Substitutions in a minibinder against an Enterococcaceae response regulator receiver protein

The target is a response regulator receiver protein from Enterococcaceae.

Target sequence: MMKVLFDLIPKKQEEMVLFQVHEKVPFLTSIADILEKYKVETILVRDYKKERDVYLDLFSIFYIEYLDRKCFFYTENEVYERRLTLAQLMKELPEPFIQISKTTILNIYMVKEINSSLLNGNLYVTLQNTEELLVSRYFSKALKEKIDQTFRNK

Starting minibinder sequence: MKTLEEIFEEYLEKLEKDPKGDFDKLIDELVEELAKLVINSPPFEILQAIIMILAILSKKYEKGGSDEELKKKLKQALDKLLIRVYKNRR

Structure prediction before any mutation:
């Protein structure tokens, strides 16, 4: 018979989900993988203007650009940086992040609209802060599919 | 304003009282209420909302449904919650 237990922890410790089970079955592994992909967490980045390190909420990031061996993290009001490759970073990013060019990762939760240019057919995303980002043709199909899956009830 | 615990208990009761009801509508309403409560909250309070969504969905699955349907609805509910929260933060 299943019990529900509460284990109160100090506020400075991270909360967790603990499964206490007799065996680890494929369904439970799949649920754990979903929770990990939707885990609200922070990343340690550098605020160069204020010369300090901060823990940045991943879901608050609008997009990330790779330039000069650094990733630049664009939020609503500030830009942060950390020395990482995009490949290294993609391993840590939660569900809404998708690469849209060789140098740019987008948080699709921050997308306001997507438009094609009639002149050249290029795909552009408009973000909630009105910035526009070019989507490389190679990445366009995957982006459209992810947005359809994320914003539509099927 | 309701607390997370009050919302959880309310929706658990709604599920138990009307097991044949429109579950999609129930989940959409739950997500809306949770998003309003945690819209400016730190990450750990948003995690609590995620856990409550999982708990309500798991309770429905316990009464019938497929593993694949539960996983699909969980992803949809989490996307809706996080879109609401992070698009509308102050």
């Amino acid at each position: 018979m299943m019990k529900v237990l509460f284990d109160l922890i100090p506020k400075k410790q991270e909360e967790m989900v603990l499964f206490q089970v007799h065996e680890k079955v494929p369904f439970l592994t799949s649920i754990a993988d979903i929770l990990e992909k939707y885990k609200v967490e922070t990343i340690l980045v550098r605020d160069y203007k204020k010369e300090r390190d901060v823990y940045l909420d991943l879901f608050s990031i609008f997009y990330i650009e790779y330039l000069d061996r650094k990733c630049f993290f664009y939020t609503e009001n500030e830009v942060y940086e950390r020395r990482l490759t995009l490949a290294q970073l993609m391993k840590e990013l939660p569900e809404p992040f998708i690469q849209i060019s060789k140098t740019t990762i987008l948080n699709i939760y921050m997308v306001k609209e997507i438009n094609s240019s009639l002149l050249n057919g290029n795909l552009y995303v408009t973000l909630q802060n009105t910035e526009e980002l070019l989507v490389s043709r190679y990445f366009s199909k995957a982006l459209k599919e992810k947005i359809d899956q994320t914003f539509r009830n099927k | 304003m309701k607390t997370l615990e009050e919302i959880f208990e309310e929706y658990l009761e709604k599920l138990e009282k009307d097991p044949k009801g429109d579950f999609d509508k129930l989940i959409d309403e739950l997500v809306e209420e949770l998003a309003k409560l945690v819209i400016n909250s730190p990450p750990f309070e948003i995690l609590q909302a995620i856990i409550m969504i999982l708990a309500i969905l798991s309770k429905k699955y316990e009464k019938g449904g497929s593993d694949e349907e539960l996983k699909k609805k969980l992803k949809q509910a989490l996307d809706k919650l996080l879109i609401r929260v992070y698009k509308n933060r102050r």

Nothing here is measured experimentally; all structures and binding effects are computational predictions.

The first step is I46L, and the predicted interaction with the target suffers greatly. In the starting design, I46 on binder helix 3 rests against target V40, while the leucine variant has no reliable modelled placement. The two side chains are alike in size and hydrophobicity, so the site may depend on the branching of isoleucine. The starting sequence remains the working design.

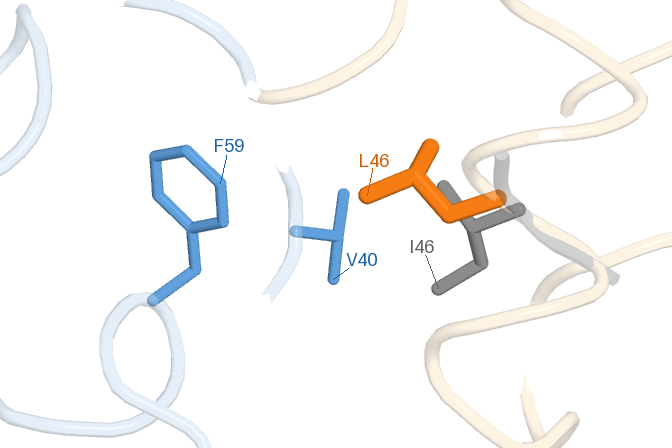
I46L laid onto the earlier design's pose near target V40 and F59, with the old side chain gray, the new one orange and target residues blue. In every panel, a dashed line is a polar contact in that particular model; a bond that most other predictions lack is treated as absent in the text.

With I83T, we see much looser predicted binding. I83 on binder helix 4 lies against the aromatic rings of target Y109 and F151, and with threonine the binding mode becomes uncertain. A smaller, partly polar side chain probably covers these rings poorly, and I83 stays.

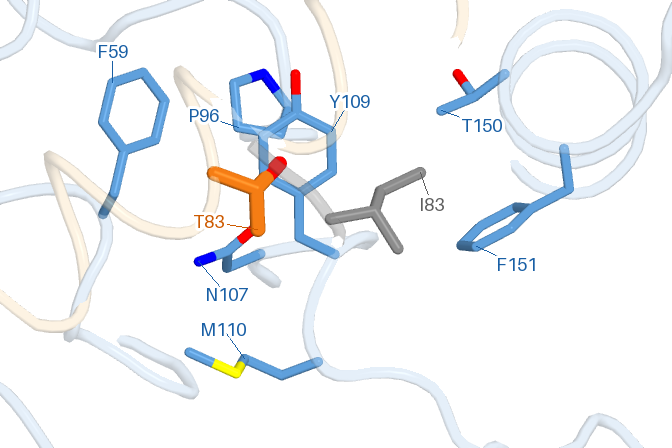
I83T laid onto the earlier design's pose, among target residues including Y109, T150 and F151.

Edited by K87R, the binder is expected to bind far more strongly. K87 on helix 4 hydrogen-bonds to the backbone of target V111 and touches target Q128. Arginine keeps both contacts and adds a hydrogen bond to the backbone of target Y109, while binder L82 gains contact with target Y38. The broad guanidinium group plausibly bridges backbone carbonyls better than the lysine amine can. K87R enters the working design.

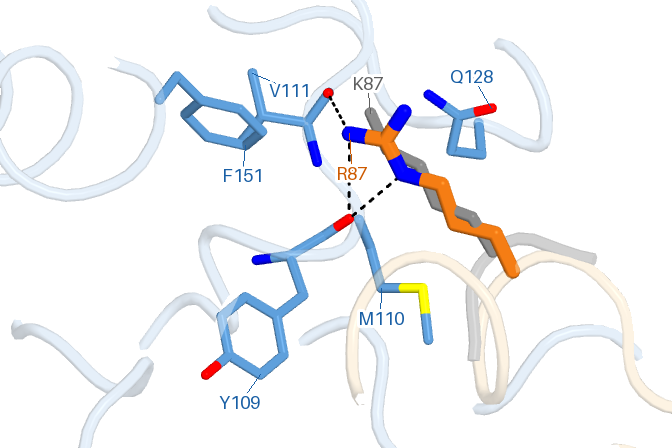
K87R with target Y109, M110, V111, Q128 and F151.

For this binder, K71I severely hinders predicted binding. K71 on helix 4 lies against target S30 and I34, and isoleucine reaches target F27 and I31 as well. Binder Y86 gains contacts too, but binder I51, L54 and D79 lose their packing against target V17, L35 and Y109, respectively. The extra local contact may come at the cost of shifting the wider interface, and K71 is retained.

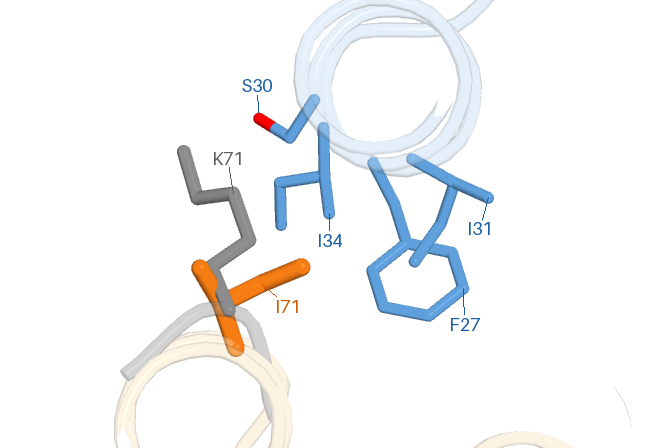
K71I with target F27, S30, I31 and I34.

For I83S, computed binding is much lower than for the working design. The variant cannot be placed with confidence, and serine offers little to replace the packing of isoleucine against target Y109 and F151. Together with I83T, this suggests that the position needs hydrophobic bulk.

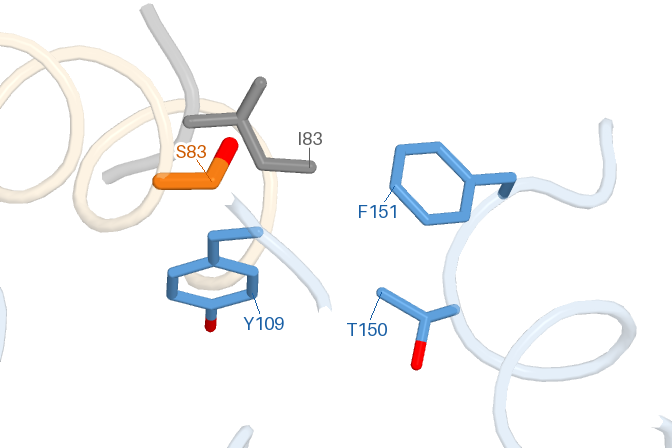
I83S laid onto the earlier design's pose, beside target Y109, T150 and F151.

The next step, R87Y, badly hurts predicted binding. Arginine bonds to the backbone of target Y109 and V111, whereas the tyrosine variant has no dependable pose. A rigid, neutral ring with one hydroxyl is probably a poor replacement for a flexible, positively charged donor such as arginine or lysine. R87 stays.

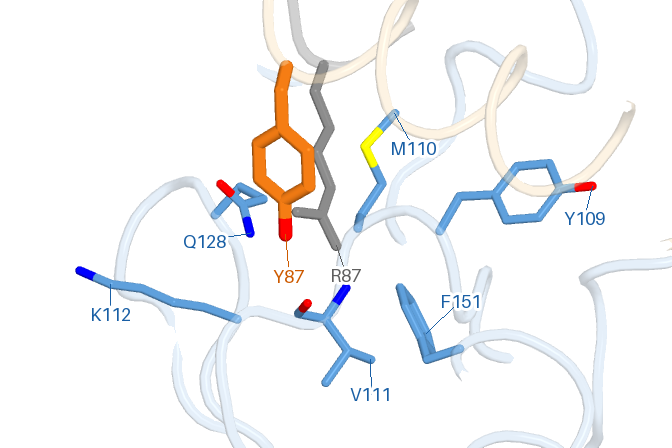
R87Y laid onto the earlier design's pose, near target residues including Y109, V111 and Q128.

The modelled interaction between the target and the K71S variant suffers heavily. Serine only grazes target S30, I31 and I34, where lysine packs against S30 and I34. Since isoleucine also does poorly, the length or charge of lysine may matter more than the amount of contact. The working design is unchanged.

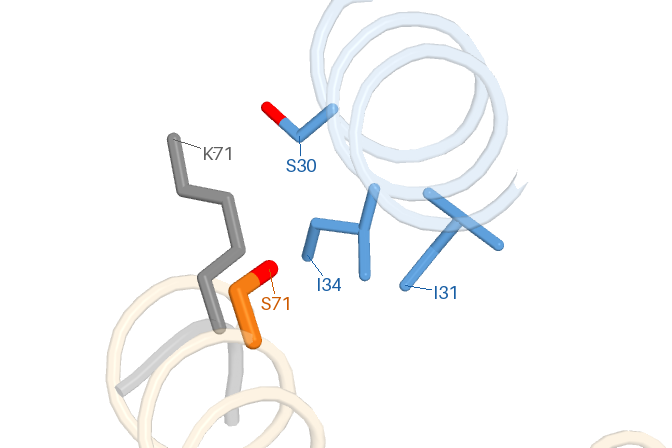
K71S with target S30, I31 and I34.

Introducing L47F+L82F gives much looser predicted binding. On binder helix 3, F47 packs against target V17, which leucine only brushes. On helix 4, F82 keeps the leucine's contacts with target Y38, F59 and Y109 and adds K39. Other contacts rearrange: binder K75 and Y86 find new interactions, while binder I51, L54 and K75 lose target V17, L35 and I34, respectively. The larger rings may displace neighbouring side chains, but their effects cannot be separated, and neither is kept.

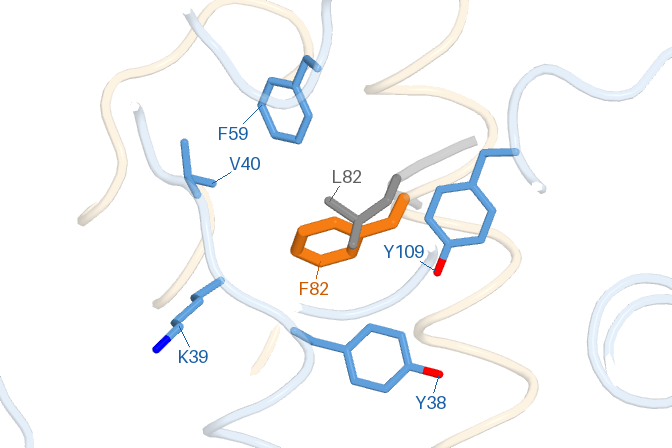
L82F with target Y38, K39, V40, F59 and Y109.

With D79N+R87K, the binder is expected to bind far less strongly. D79 on helix 4 hydrogen-bonds to target Y38 and Y109 and also touches target T150. Returning to K87 undoes a large gain and could explain the drop by itself. However, the variant also lacks the defined pose that the starting design has with K87, which hints that neutral asparagine suits the tyrosines less well than aspartate. The pair is set aside.

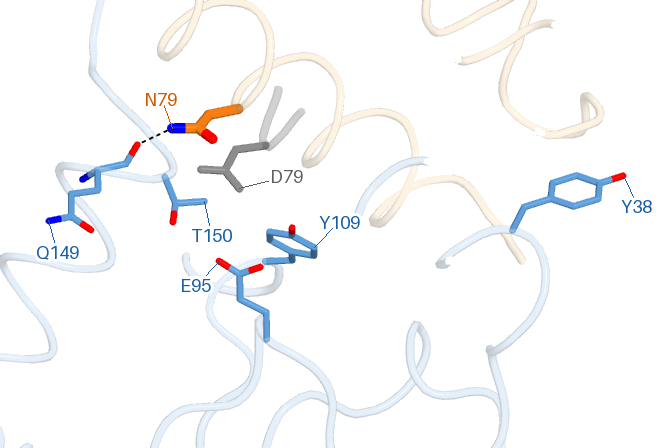
D79N with target Y38, E95, Y109, Q149 and T150.

The pair D79H+R87K strongly hinders predicted binding. The pose is again unresolved, leaving no evidence for the hydrogen bonds from binder position 79 to target Y38 and Y109. Histidine, like asparagine, lacks the negative charge that makes aspartate a good acceptor, although its cost is mixed with that of losing R87. Neither substitution is adopted.

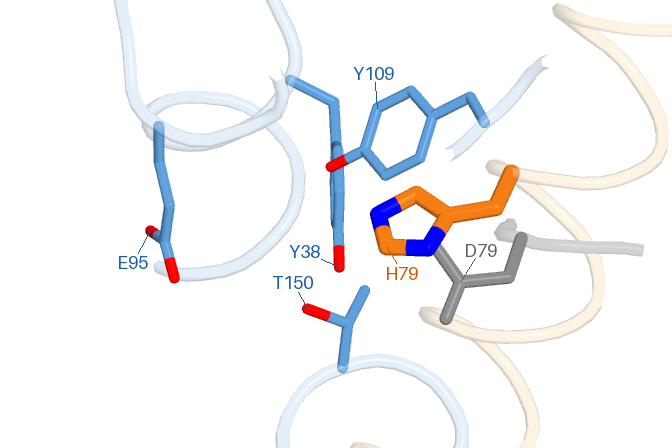
D79H with target Y38, E95, Y109 and T150.

For K75D, modelled binding is much lower. K75 on binder helix 4 rests against target I34. Aspartate instead contacts and hydrogen-bonds to target Y38, while binder D79 loses both its bond and its packing with that tyrosine, and binder K71 loses its packing against target S30. The new carboxylate, one helical turn from D79, appears to compete for the same partner. K75 stays.

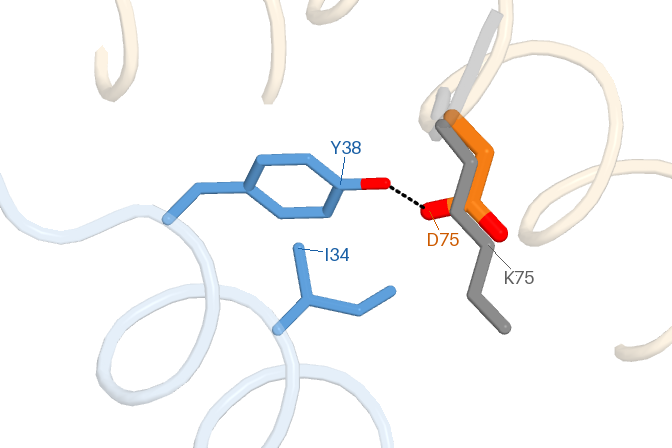
K75D with target I34 and Y38.

Next is K73Y, which hurts predicted binding. Position 73 is on binder helix 4, but neither lysine nor tyrosine makes a persistent contact with the target. The contacts do not explain the loss, and the substitution is dropped.

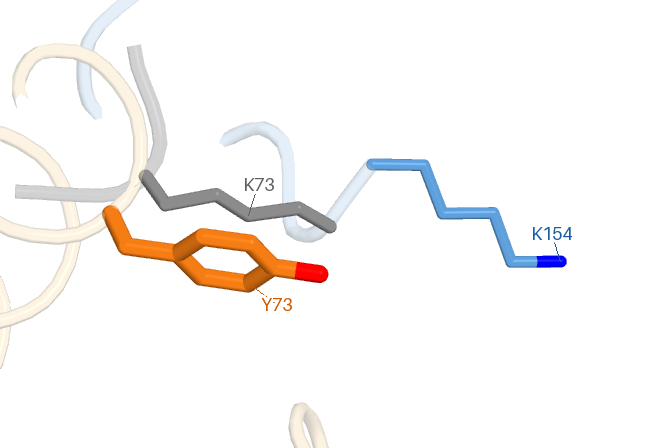
K73Y with target K154.

The predicted interaction between the target and the L47N variant benefits. L47 on binder helix 3 makes only glancing contact with target V17. Asparagine lies against target K39 and V40 and hydrogen-bonds to the V40 backbone. This polar match to a target loop seems to outweigh the lost contacts of binder F44 with target E15 and binder L82 with target Y38. L47N joins K87R in the working design.

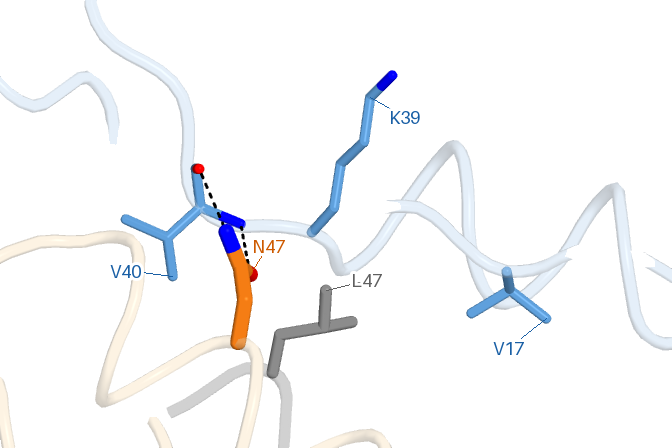
L47N with target V17, K39 and V40.

On introducing F8Y, we see roughly steady predicted binding. Position 8 on binder helix 1 has no consistent target contact with either ring, so the added hydroxyl has no evident partner there. The working design keeps F8.

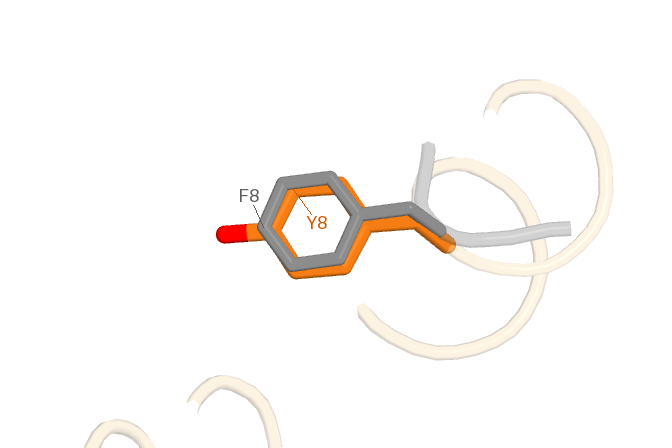
F8Y, with no target residue close enough to be drawn.

Edited by L78N+D79Y, the binder is predicted to bind far less strongly. On helix 4, L78 packs against target Y38, and D79 bonds to target Y38 and Y109. The variant has no trustworthy placement. Losing a hydrophobic contact and replacing a compact carboxylate with a bulky ring could each be responsible, and neither change is carried forward.

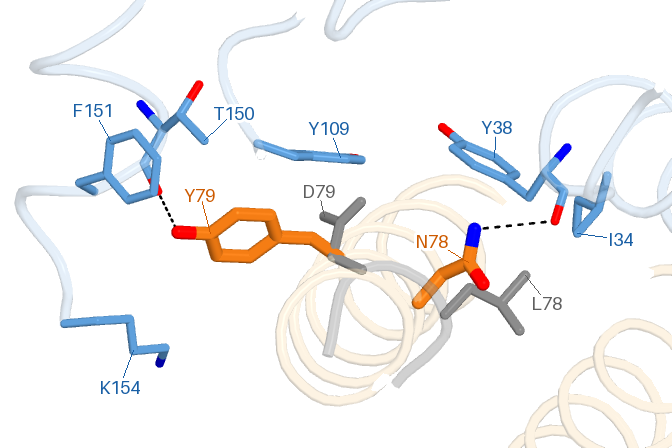
L78N+D79Y among target residues including I34, Y38, Y109 and T150.

For this binder, L54Q+I83T greatly hinders computed binding. L54 on helix 3 contacts target I31 and L35, and I83 contacts target Y109 and F151. With both made polar, the position of the binder is uncertain. I83T is already damaging alone in the starting design, so this step says little about L54Q. Both original residues stay.

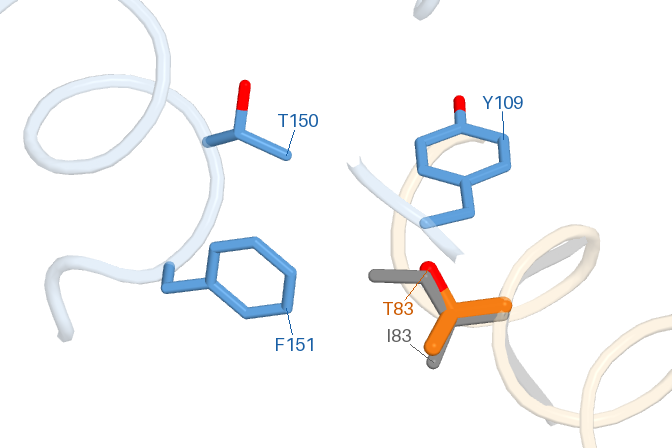
I83T laid onto the earlier design's pose, beside target Y109, T150 and F151.

For L57G+S58Y, predicted binding is higher. Neither L57 nor S58 on binder helix 3 has a lasting target contact, but Y58 packs against target M2, F27 and L28, with G57 just brushing F27. Binder F8 now meets target V4 and binder Y61 meets target F27. Meanwhile, binder K71 loses a hydrogen bond to target S30, and both K71 and L74 leave target I34. The tyrosine plausibly covers a hydrophobic patch while glycine makes room, though neither is tested alone. Both enter the working design.

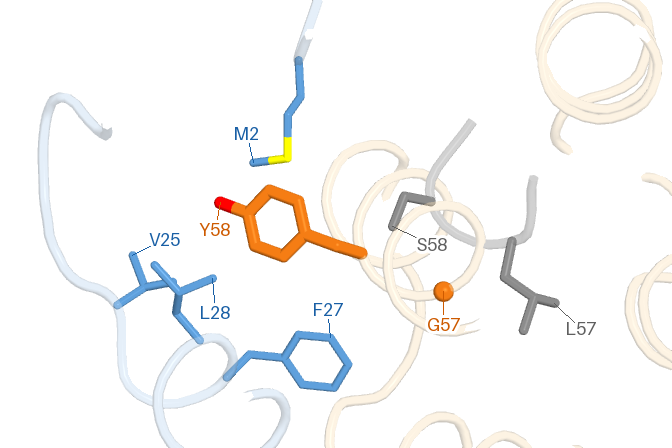
L57G+S58Y with target M2, V25, F27 and L28.

The best design overall is L47N+L57G+S58Y+K87R, which has a confidently modelled interface and is predicted to bind far better than the starting design.

Final sequence: MKTLEEIFEEYLEKLEKDPKGDFDKLIDELVEELAKLVINSPPFEINQAIIMILAIGYKKYEKGGSDEELKKKLKQALDKLLIRVYRNRR

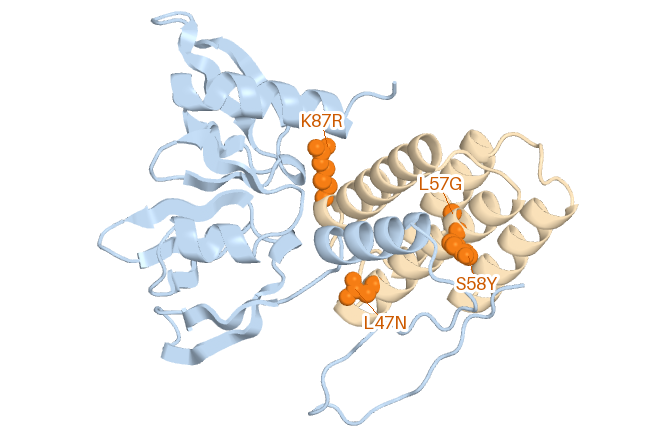
The whole final complex, with the target pale blue, the binder pale orange and the side chains that differ from the start as orange spheres.

The predictions favor a binder whose helix 4 combines hydrophobic packing with well-placed hydrogen bonds around target Y38 and Y109. The clearest preferences are isoleucine at binder position 83, against target Y109 and F151, and arginine at 87, donating to the backbone of target Y109 and V111. Aspartate at binder position 79 appears suited to bridging the tyrosines, although it is only varied in pairs. Binder L78 and L82 pack alongside, and binder Y86 hydrogen-bonds to target D57. On helix 3, the predictions favor isoleucine at 46 against target V40, a small polar amide at 47 for the V40 backbone, and G57 with Y58 at the patch around target F27. Binder L54 supplies further hydrophobic contact with target I31 and L35.

The predictions disfavor small polar residues at binder position 83, leucine at 46, tyrosine at 73 or 87, an acid at 75 beside D79, and paired phenylalanines at 47 and 82. Lysine is preferred to isoleucine or serine at 71 where tested, although it has no steady target contact in the final model. Added local contact is not enough by itself, since the variants that gain it while pulling binder I51 and L54 off their target partners are predicted to bind much more weakly.